Biochemist: What surface does this nanobody cover on its target, the UPF0102 protein E7359_03390 from Eubacteriales?

The target sequence is: MNNHVVGILGEKLAVKYLKKNGYKILENNYKNKIGEIDIICLDKISKETVFIEVKSRETLAYGLPSEAVDFKKQKKIRDVASLYLLINKKYDDKVRFDVLEIVDKKIYNHIKYAF

The starting nanobody is: EVQLVESGGGVVQPGGSLRLSCAASGFYFYIYSMYWYRQAAGIERELIASIKRSGRTTYVDSVKGRFTISRDNSENTMYLQMNSLRAEDTGLYYCAKPEGLVGDRQPPPPLSELVWGQGTLVTVSS

This is the structural model for those sequences.
């Protein structure tokens, strides 16, 4: 299964997980002129706007999926999120950046405040 | 690479004026809130003014009515117009950028979570 197909399946699993766990999906595969974010959602409990990076793998390799979000990608995601908030006039939102790890088509871990 | 370069400091008499500039590079300037801090000898840096990514401004009481913060997003530059200067305004003036997102109602992050310029010295003396 190539990386594109694995990513689509992982994102669908992530959306199902988030809905089941009290999140409202705001955007799936969001893109603006700076870049893209896999999922944007609202944590209905904490009232935070959550920007999700989905990491999918078929097996656990050396190193966890969350270890693949390097500093440059983290900065890009923050900038994309900042522009999203500006465009949508969400100036006062509490925000959070999470990683949702999927291994073998199952949710492996949901890392809150991952970066 | 994020860089913040302050300029415009100098020596001025009480009641005088100065305009500080902060030239920014290495990031999308317009999507970040920006801050001016000052540091007098022997004390911690203190916030004096903020300009949010929404355009909203805030000031500490000691500078309200005398200082005006502004930004030009097309030039990636933030300004501080300082009027009616007083001896207690003497110090190093720093521009600062947060590392993360800060909402309009939130205070600036801790000093360790800000990216700083080198500072520009303002001396107010008779």
């Amino acid at each position: 299964m190539n990386n594109h197909v694995v990513g689509i399946l992982g994102e669908k699993l992530a959306v199902k997980y988030l809905k089941k766990n009290g999140y409202k999906i705001l955007e799936n595969n969001y893109k603006n002129k700076i870049g893209e974010i896999d999922i944007i959602c609202l944590d209905k409990i904490s009232k935070e706007t959550v920007f999700i990076e989905v990491k999918s793998r078929e097996t656990l390799a050396y190193g966890l999926p969350s270890e693949a979000v390097d500093f440059k990608k983290q900065k890009k995601i923050r900038d994309v999120a900042s522009l999203y908030l500006l465009i949508n006039k969400k100036y006062d939102d509490k925000v959070r950046f999470d990683v949702l790890e999927i291994v073998d088509k199952k949710i492996y871990n949901h890392i809150k405040y991952a970066f | 690479e994020v860089q913040l370069v302050e300029s415009g400091g100098g020596v001025v008499q009480p009641g005088g004026s100065l305009r500080l500039s902060c030239a920014a590079s290495g990031f999308y300037f317009y999507i970040y809130s920006m801050y001016w801090y000052r540091q007098a000898a022997g004390i911690e840096r203190e916030l004096i003014a903020s300009i949010k990514r929404s355009g909203r401004t805030t000031y500490v009481d000691s500078v309200k009515g005398r200082f005006t913060i502004s930004r030009d997003n097309s030039e990636n530059t933030m300004y501080l117009q300082m009027n009616s200067l007083r001896a207690e305004d003497t110090g190093l003036y720093y521009c600062a950028k947060p590392e993360g997102l800060v909402g309009d109602r939130q205070p600036p992050p801790p000093l360790s979570e800000l990216v700083w310029g080198q500072g520009t010295l303002v001396t107010v003396s008779s």

Structural biologist: It covers one face of a target helix, around D79, S82 and L85, plus a strand carrying V95 and F97 and loops around I34 and Y91. Numbering is sequential along each chain, not by an antibody scheme. All structures and outcomes here are computed predictions, with no binding measurements behind them.

Biochemist: What does L101F/G103I do in the binder's CDR3?

Structural biologist: The modelled interaction gets stronger. F101 keeps leucine's contacts with target S82, V95 and F97 and also reaches R78 and L85. Where glycine grazed target Y91, I103 rests against D92. The added bulk probably fills the interface better, though either swap could be responsible. This design becomes the parent, the best so far and the base for further swaps.

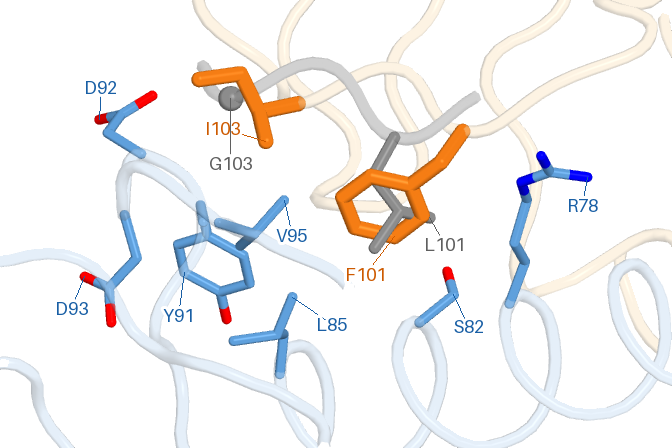
L101F/G103I near target R78, L85 and D92, with old side chains gray, new ones orange and target residues blue. Throughout, dashed lines are the polar contacts of just the one model drawn; only those that persist from model to model count as bonds in the text.

Biochemist: And Y30Q/I31R, in CDR1?

Structural biologist: The predicted interaction is far weaker, with no reliable placement of the binder. In the parent, Y30 hydrogen-bonds to target K33, while I31 nestles among target I34, D79, S82 and L83. Arginine may be too long and polar for that partly greasy spot.

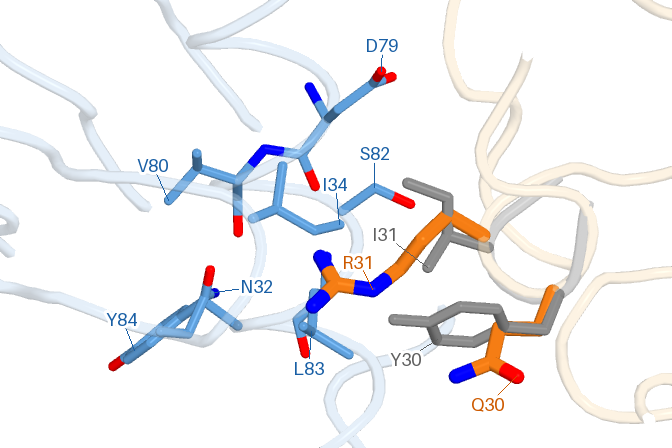
Y30Q/I31R overlaid on the parent's pose, near target I34, D79 and L83.

Biochemist: What about F29S/R105G?

Structural biologist: It greatly weakens the modelled interaction and leaves the pose uncertain. F29 has no consistent target contact, but R105 lies against target D92 and makes a backbone hydrogen bond to it. Glycine may loosen CDR3, and losing F29 could unsettle CDR1.

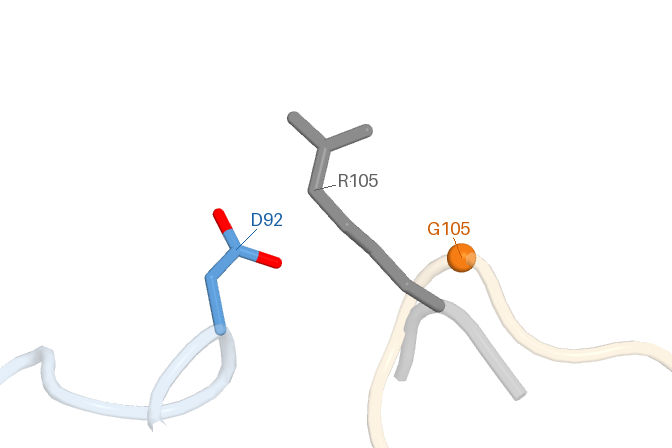
R105G beside target D92.

Biochemist: How does Y28F/S54G fare?

Structural biologist: The interaction comes out weaker in the prediction. F28 still touches target I34, but in CDR2, G54 only brushes target L86 and Y91, where serine sat against Y91. The cost could lie in that looser fit or in the lost hydroxyl of Y28.

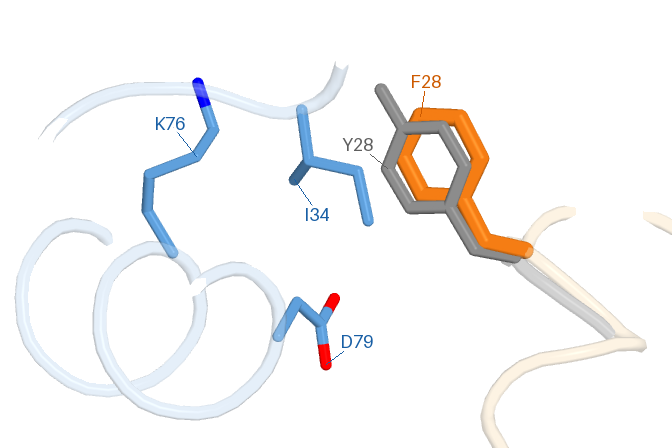
Y28F near target I34, K76 and D79.

Biochemist: And Y28H/Y30V?

Structural biologist: The modelled interaction is much weaker, without a trustworthy pose. The parent's two tyrosines cover target I34 and K33, and smaller side chains probably cover that loop poorly. Valine also cannot supply tyrosine's hydrogen bond.

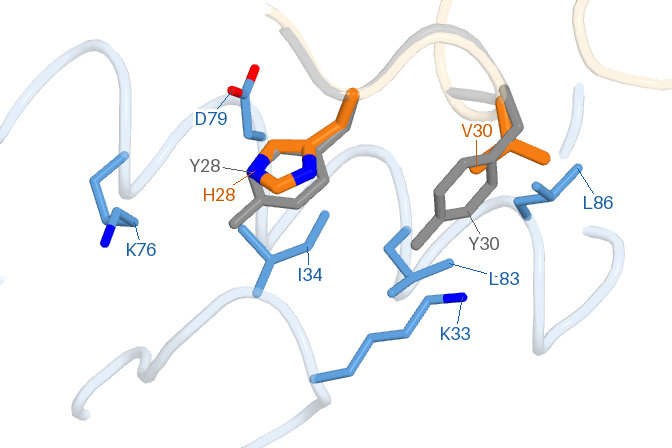
Y28H/Y30V near target K33, I34 and D79.

Biochemist: What happens with D104S/L111P?

Structural biologist: The predicted interaction weakens sharply, and no dependable pose emerges. D104 leans on target Y91, their backbones hydrogen-bonded, whereas L111 makes no steady contact. Serine might alter that pairing, or proline might distort CDR3.

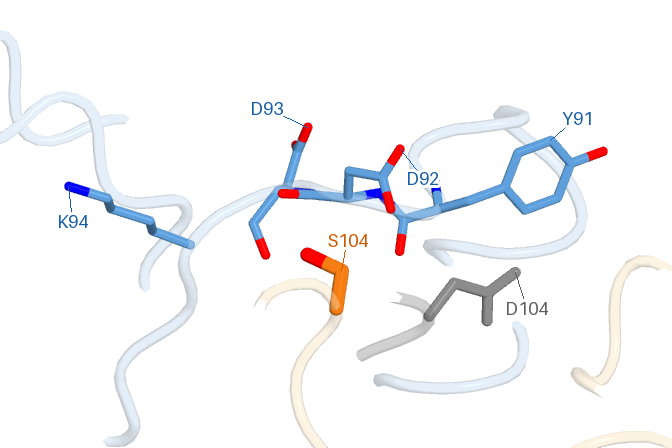
D104S overlaid on the parent's pose, near target Y91 and D92.

Biochemist: What does I31W/I103Y give?

Structural biologist: A far weaker modelled interaction, with the binder's position unresolved. Both isoleucines already touch the target, I31 at the helix and I103 at D92, so large rings may not fit.

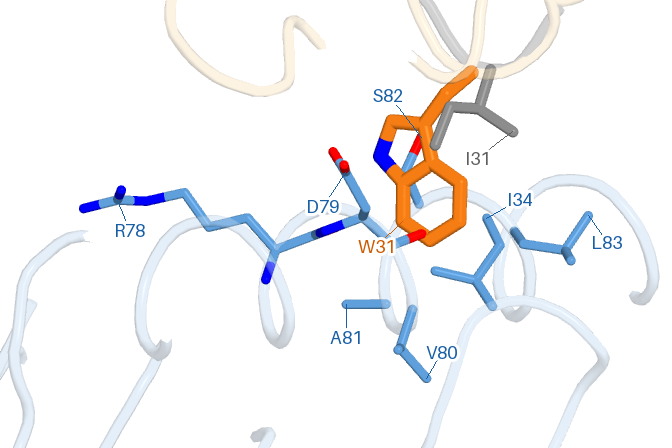
I31W overlaid on the parent's pose, near target D79, S82 and L83.

Biochemist: And Y30L/I31K?

Structural biologist: Again the predicted interaction is much weaker and the pose unreliable. Leucine cannot keep Y30's hydrogen bond to target K33. Lysine puts a charge where I31 meets target I34 and L83, and nearby D79 apparently does not compensate.

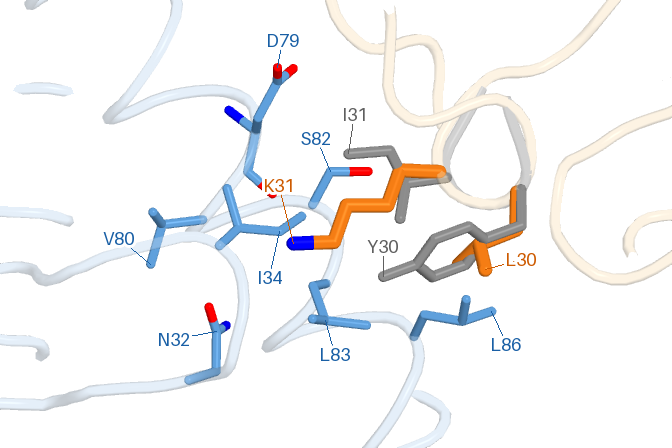
Y30L/I31K overlaid on the parent's pose, near target I34, D79 and L83.

Biochemist: How about Y28K/D104E?

Structural biologist: The modelled interaction gets far weaker, leaving no credible pose. Lysine removes the ring from target I34, while glutamate keeps the charge but lengthens the side chain beside target Y91. Either could spoil the fit.

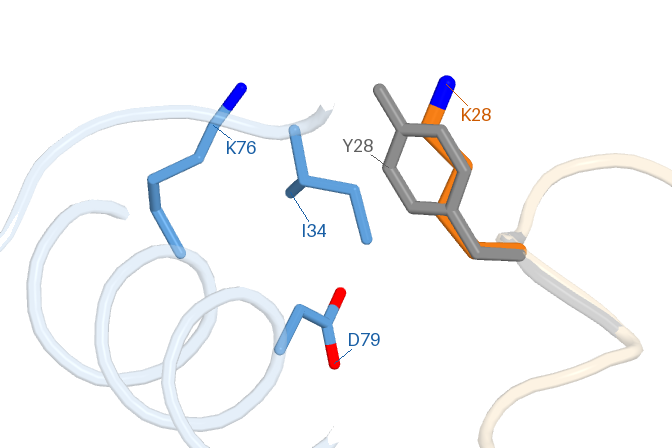
Y28K overlaid on the parent's pose, near target I34, K76 and D79.

Biochemist: What comes of Y30S/Y32N?

Structural biologist: A large weakening of the predicted interaction, with the placement in doubt. Y30 and Y32 each contact and hydrogen-bond to a target residue, K33 and D79 respectively. Serine and asparagine can form hydrogen bonds but probably lack the reach.

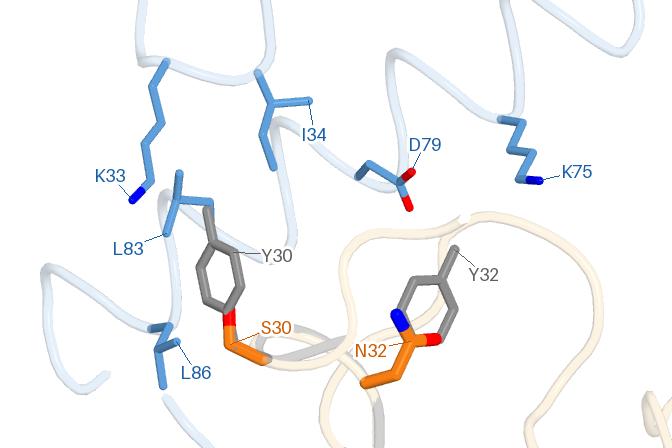
Y30S/Y32N overlaid on the parent's pose, near target K33, K75 and D79.

Biochemist: And I31Q/F101D?

Structural biologist: The modelled interaction is far weaker, and the binder finds no convincing position. Two central hydrophobic side chains turn polar. Burying aspartate against target L85, V95 and F97 is likely costly, though its effect cannot be separated from glutamine's.

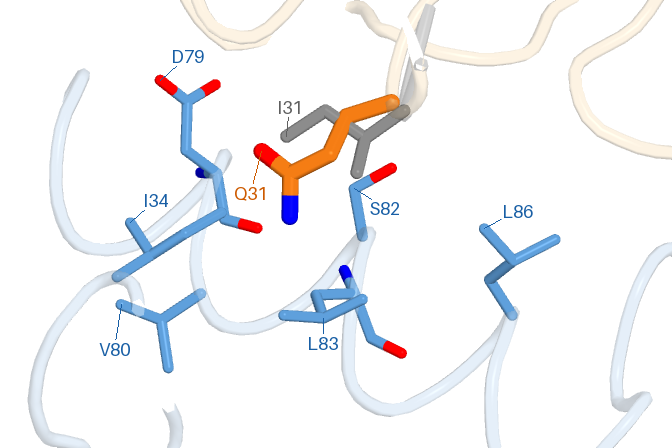
I31Q overlaid on the parent's pose, near target D79, S82 and L83.

Biochemist: What about R53M/T58S?

Structural biologist: The modelled interaction gets much stronger. Arginine's hydrogen bonds to target S82 give way to methionine packing against S82, L86 and Y91. Position 58 has no steady contact before or after, so a better hydrophobic fit at 53 is plausible, though not isolated. Elsewhere, binder Y32 gains a hydrogen bond to target K75 and I103 reaches target L85, while binder I31 and R105 lose backbone hydrogen bonds to target S82 and D92. This is the new parent.

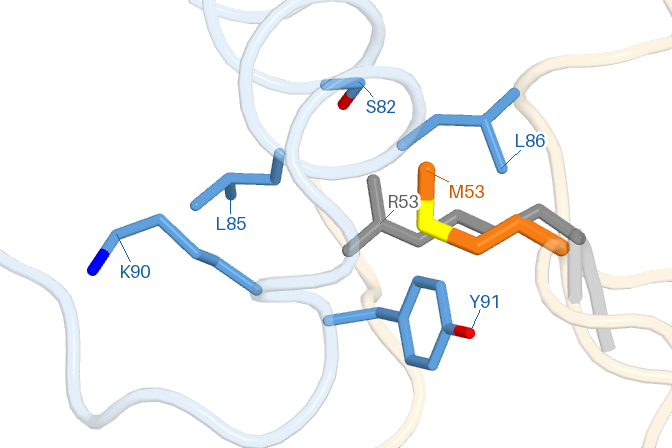
R53M near target S82, L86 and Y91.

Biochemist: How does D104Y/R105Q compare with it?

Structural biologist: Its predicted interaction is far weaker. In this parent, both residues pair their backbones with that of target Y91. Those bonds disappear as Y104 moves to target S82 and L85, which binder F101 stops touching. The tyrosine may be competing for F101's place.

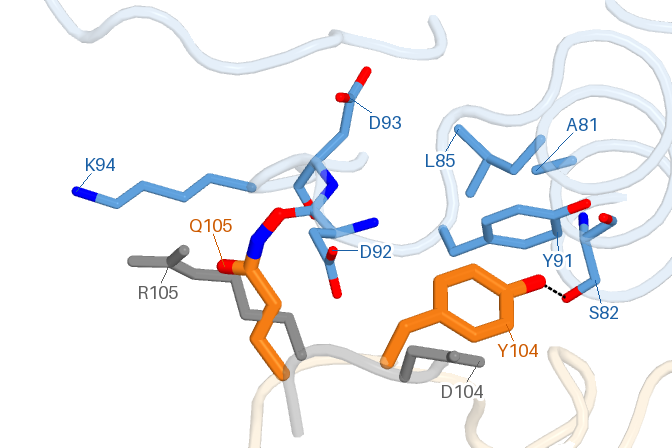
D104Y/R105Q near target S82, L85, Y91 and D92.

Biochemist: And D104V/R105K?

Structural biologist: That also weakens the modelled interaction greatly. Neither new residue holds a steady contact, and binder M53 loses target Y91. Keeping the positive charge while removing an acid near target D92 is not enough, suggesting that loop shape matters more than charge.

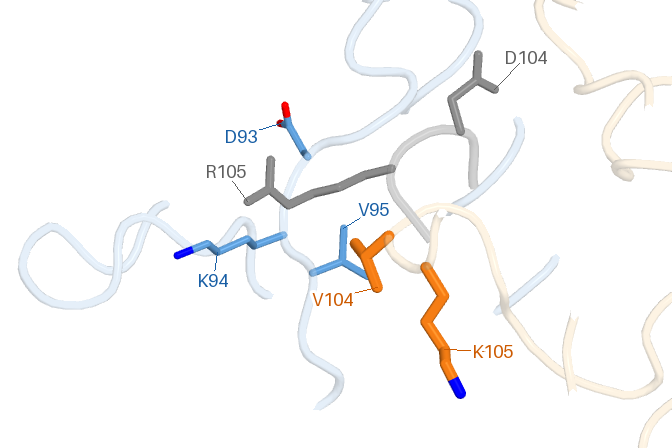
D104V/R105K near target D93, K94 and V95, with the parent overlaid on the new pose.

Biochemist: What does Y28D/Y30F do?

Structural biologist: The predicted interaction gets weaker. D28 still touches target I34 but brings a negative charge near D79, which probably repels it. F30 keeps the contact with target K33 and adds L83.

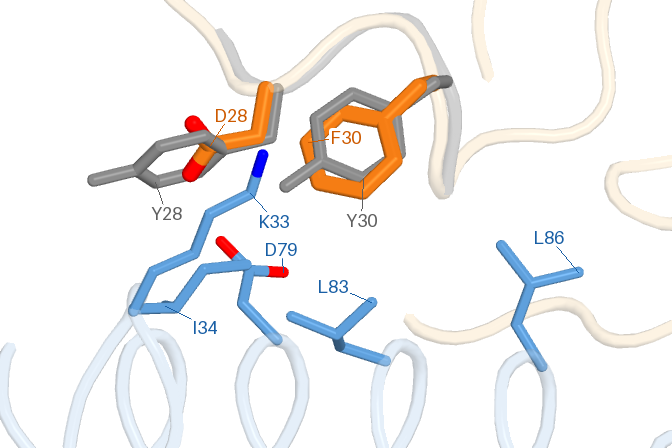
Y28D/Y30F near target K33, I34, D79 and L83.

Biochemist: And F101I/R105D?

Structural biologist: The modelled interaction becomes much weaker. I101 picks up target A81 but loses L85 and V95. D105 gives up the backbone bond to target Y91 and the contact with K94, and scarcely meets D92, perhaps because both are acidic.

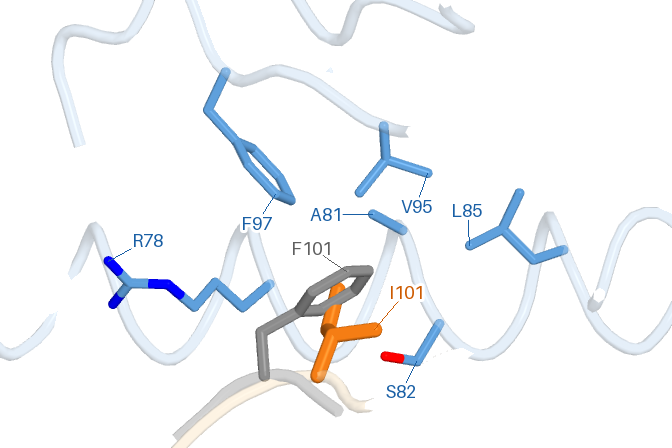
F101I near target A81, L85, V95 and F97.

Biochemist: What happens with Y28F/D104M?

Structural biologist: The prediction shows a far weaker interaction. F28 keeps target I34 but loses D79. M104 touches target Y91 without the backbone hydrogen bond, and binder Y32, M53 and I103 each lose a contact, suggesting a shift across the interface.

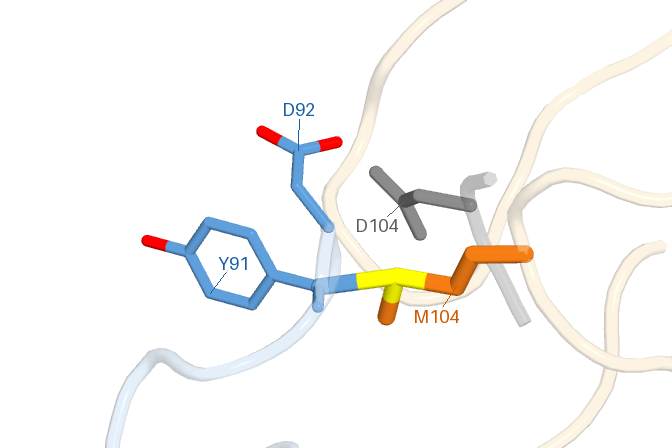
D104M near target Y91 and D92.

Biochemist: Which design is best overall?

Structural biologist: The one carrying R53M/T58S/L101F/G103I, whose modelled interaction is far stronger than the starting nanobody's, with a confidently predicted interface.

Its sequence is: EVQLVESGGGVVQPGGSLRLSCAASGFYFYIYSMYWYRQAAGIERELIASIKMSGRTSYVDSVKGRFTISRDNSENTMYLQMNSLRAEDTGLYYCAKPEGFVIDRQPPPPLSELVWGQGTLVTVSS

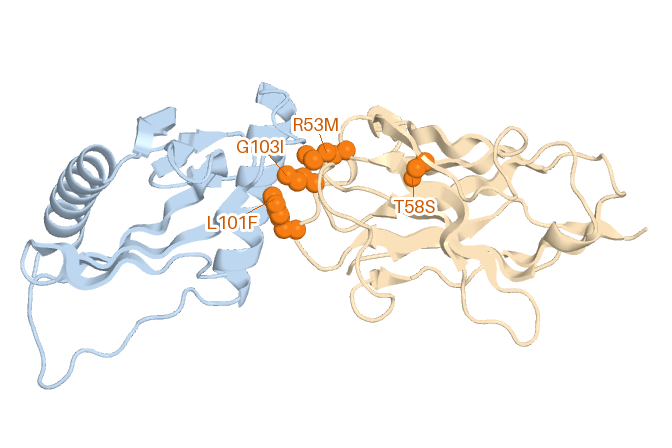
The whole final complex, with the target pale blue, the binder pale orange and side chains that differ from the start as orange spheres.

Biochemist: So what does this target want from a binder?

Structural biologist: The predictions favor hydrophobic side chains along the helix and beside it: an aromatic F101 spanning target R78, L85, V95 and F97, I103 against target L85, Y91 and V95, a flexible M53 at target L86 and Y91, and a compact I31 at target S82 and L83.

Around these, they favor binder tyrosines at 28, 30 and 32, covering target K33 and I34, with Y32 hydrogen-bonding to target K75 and D79. They also favor keeping binder D104 and R105 for backbone pairing with target Y91, alongside binder S54 against that tyrosine and a salt bridge from binder R56 to target D92.

They disfavor charged, polar or oversized residues at binder position 31, smaller replacements for F101 or those tyrosines, and swaps at 104 or 105. Since every design changes two residues together, these single-position preferences remain inferences.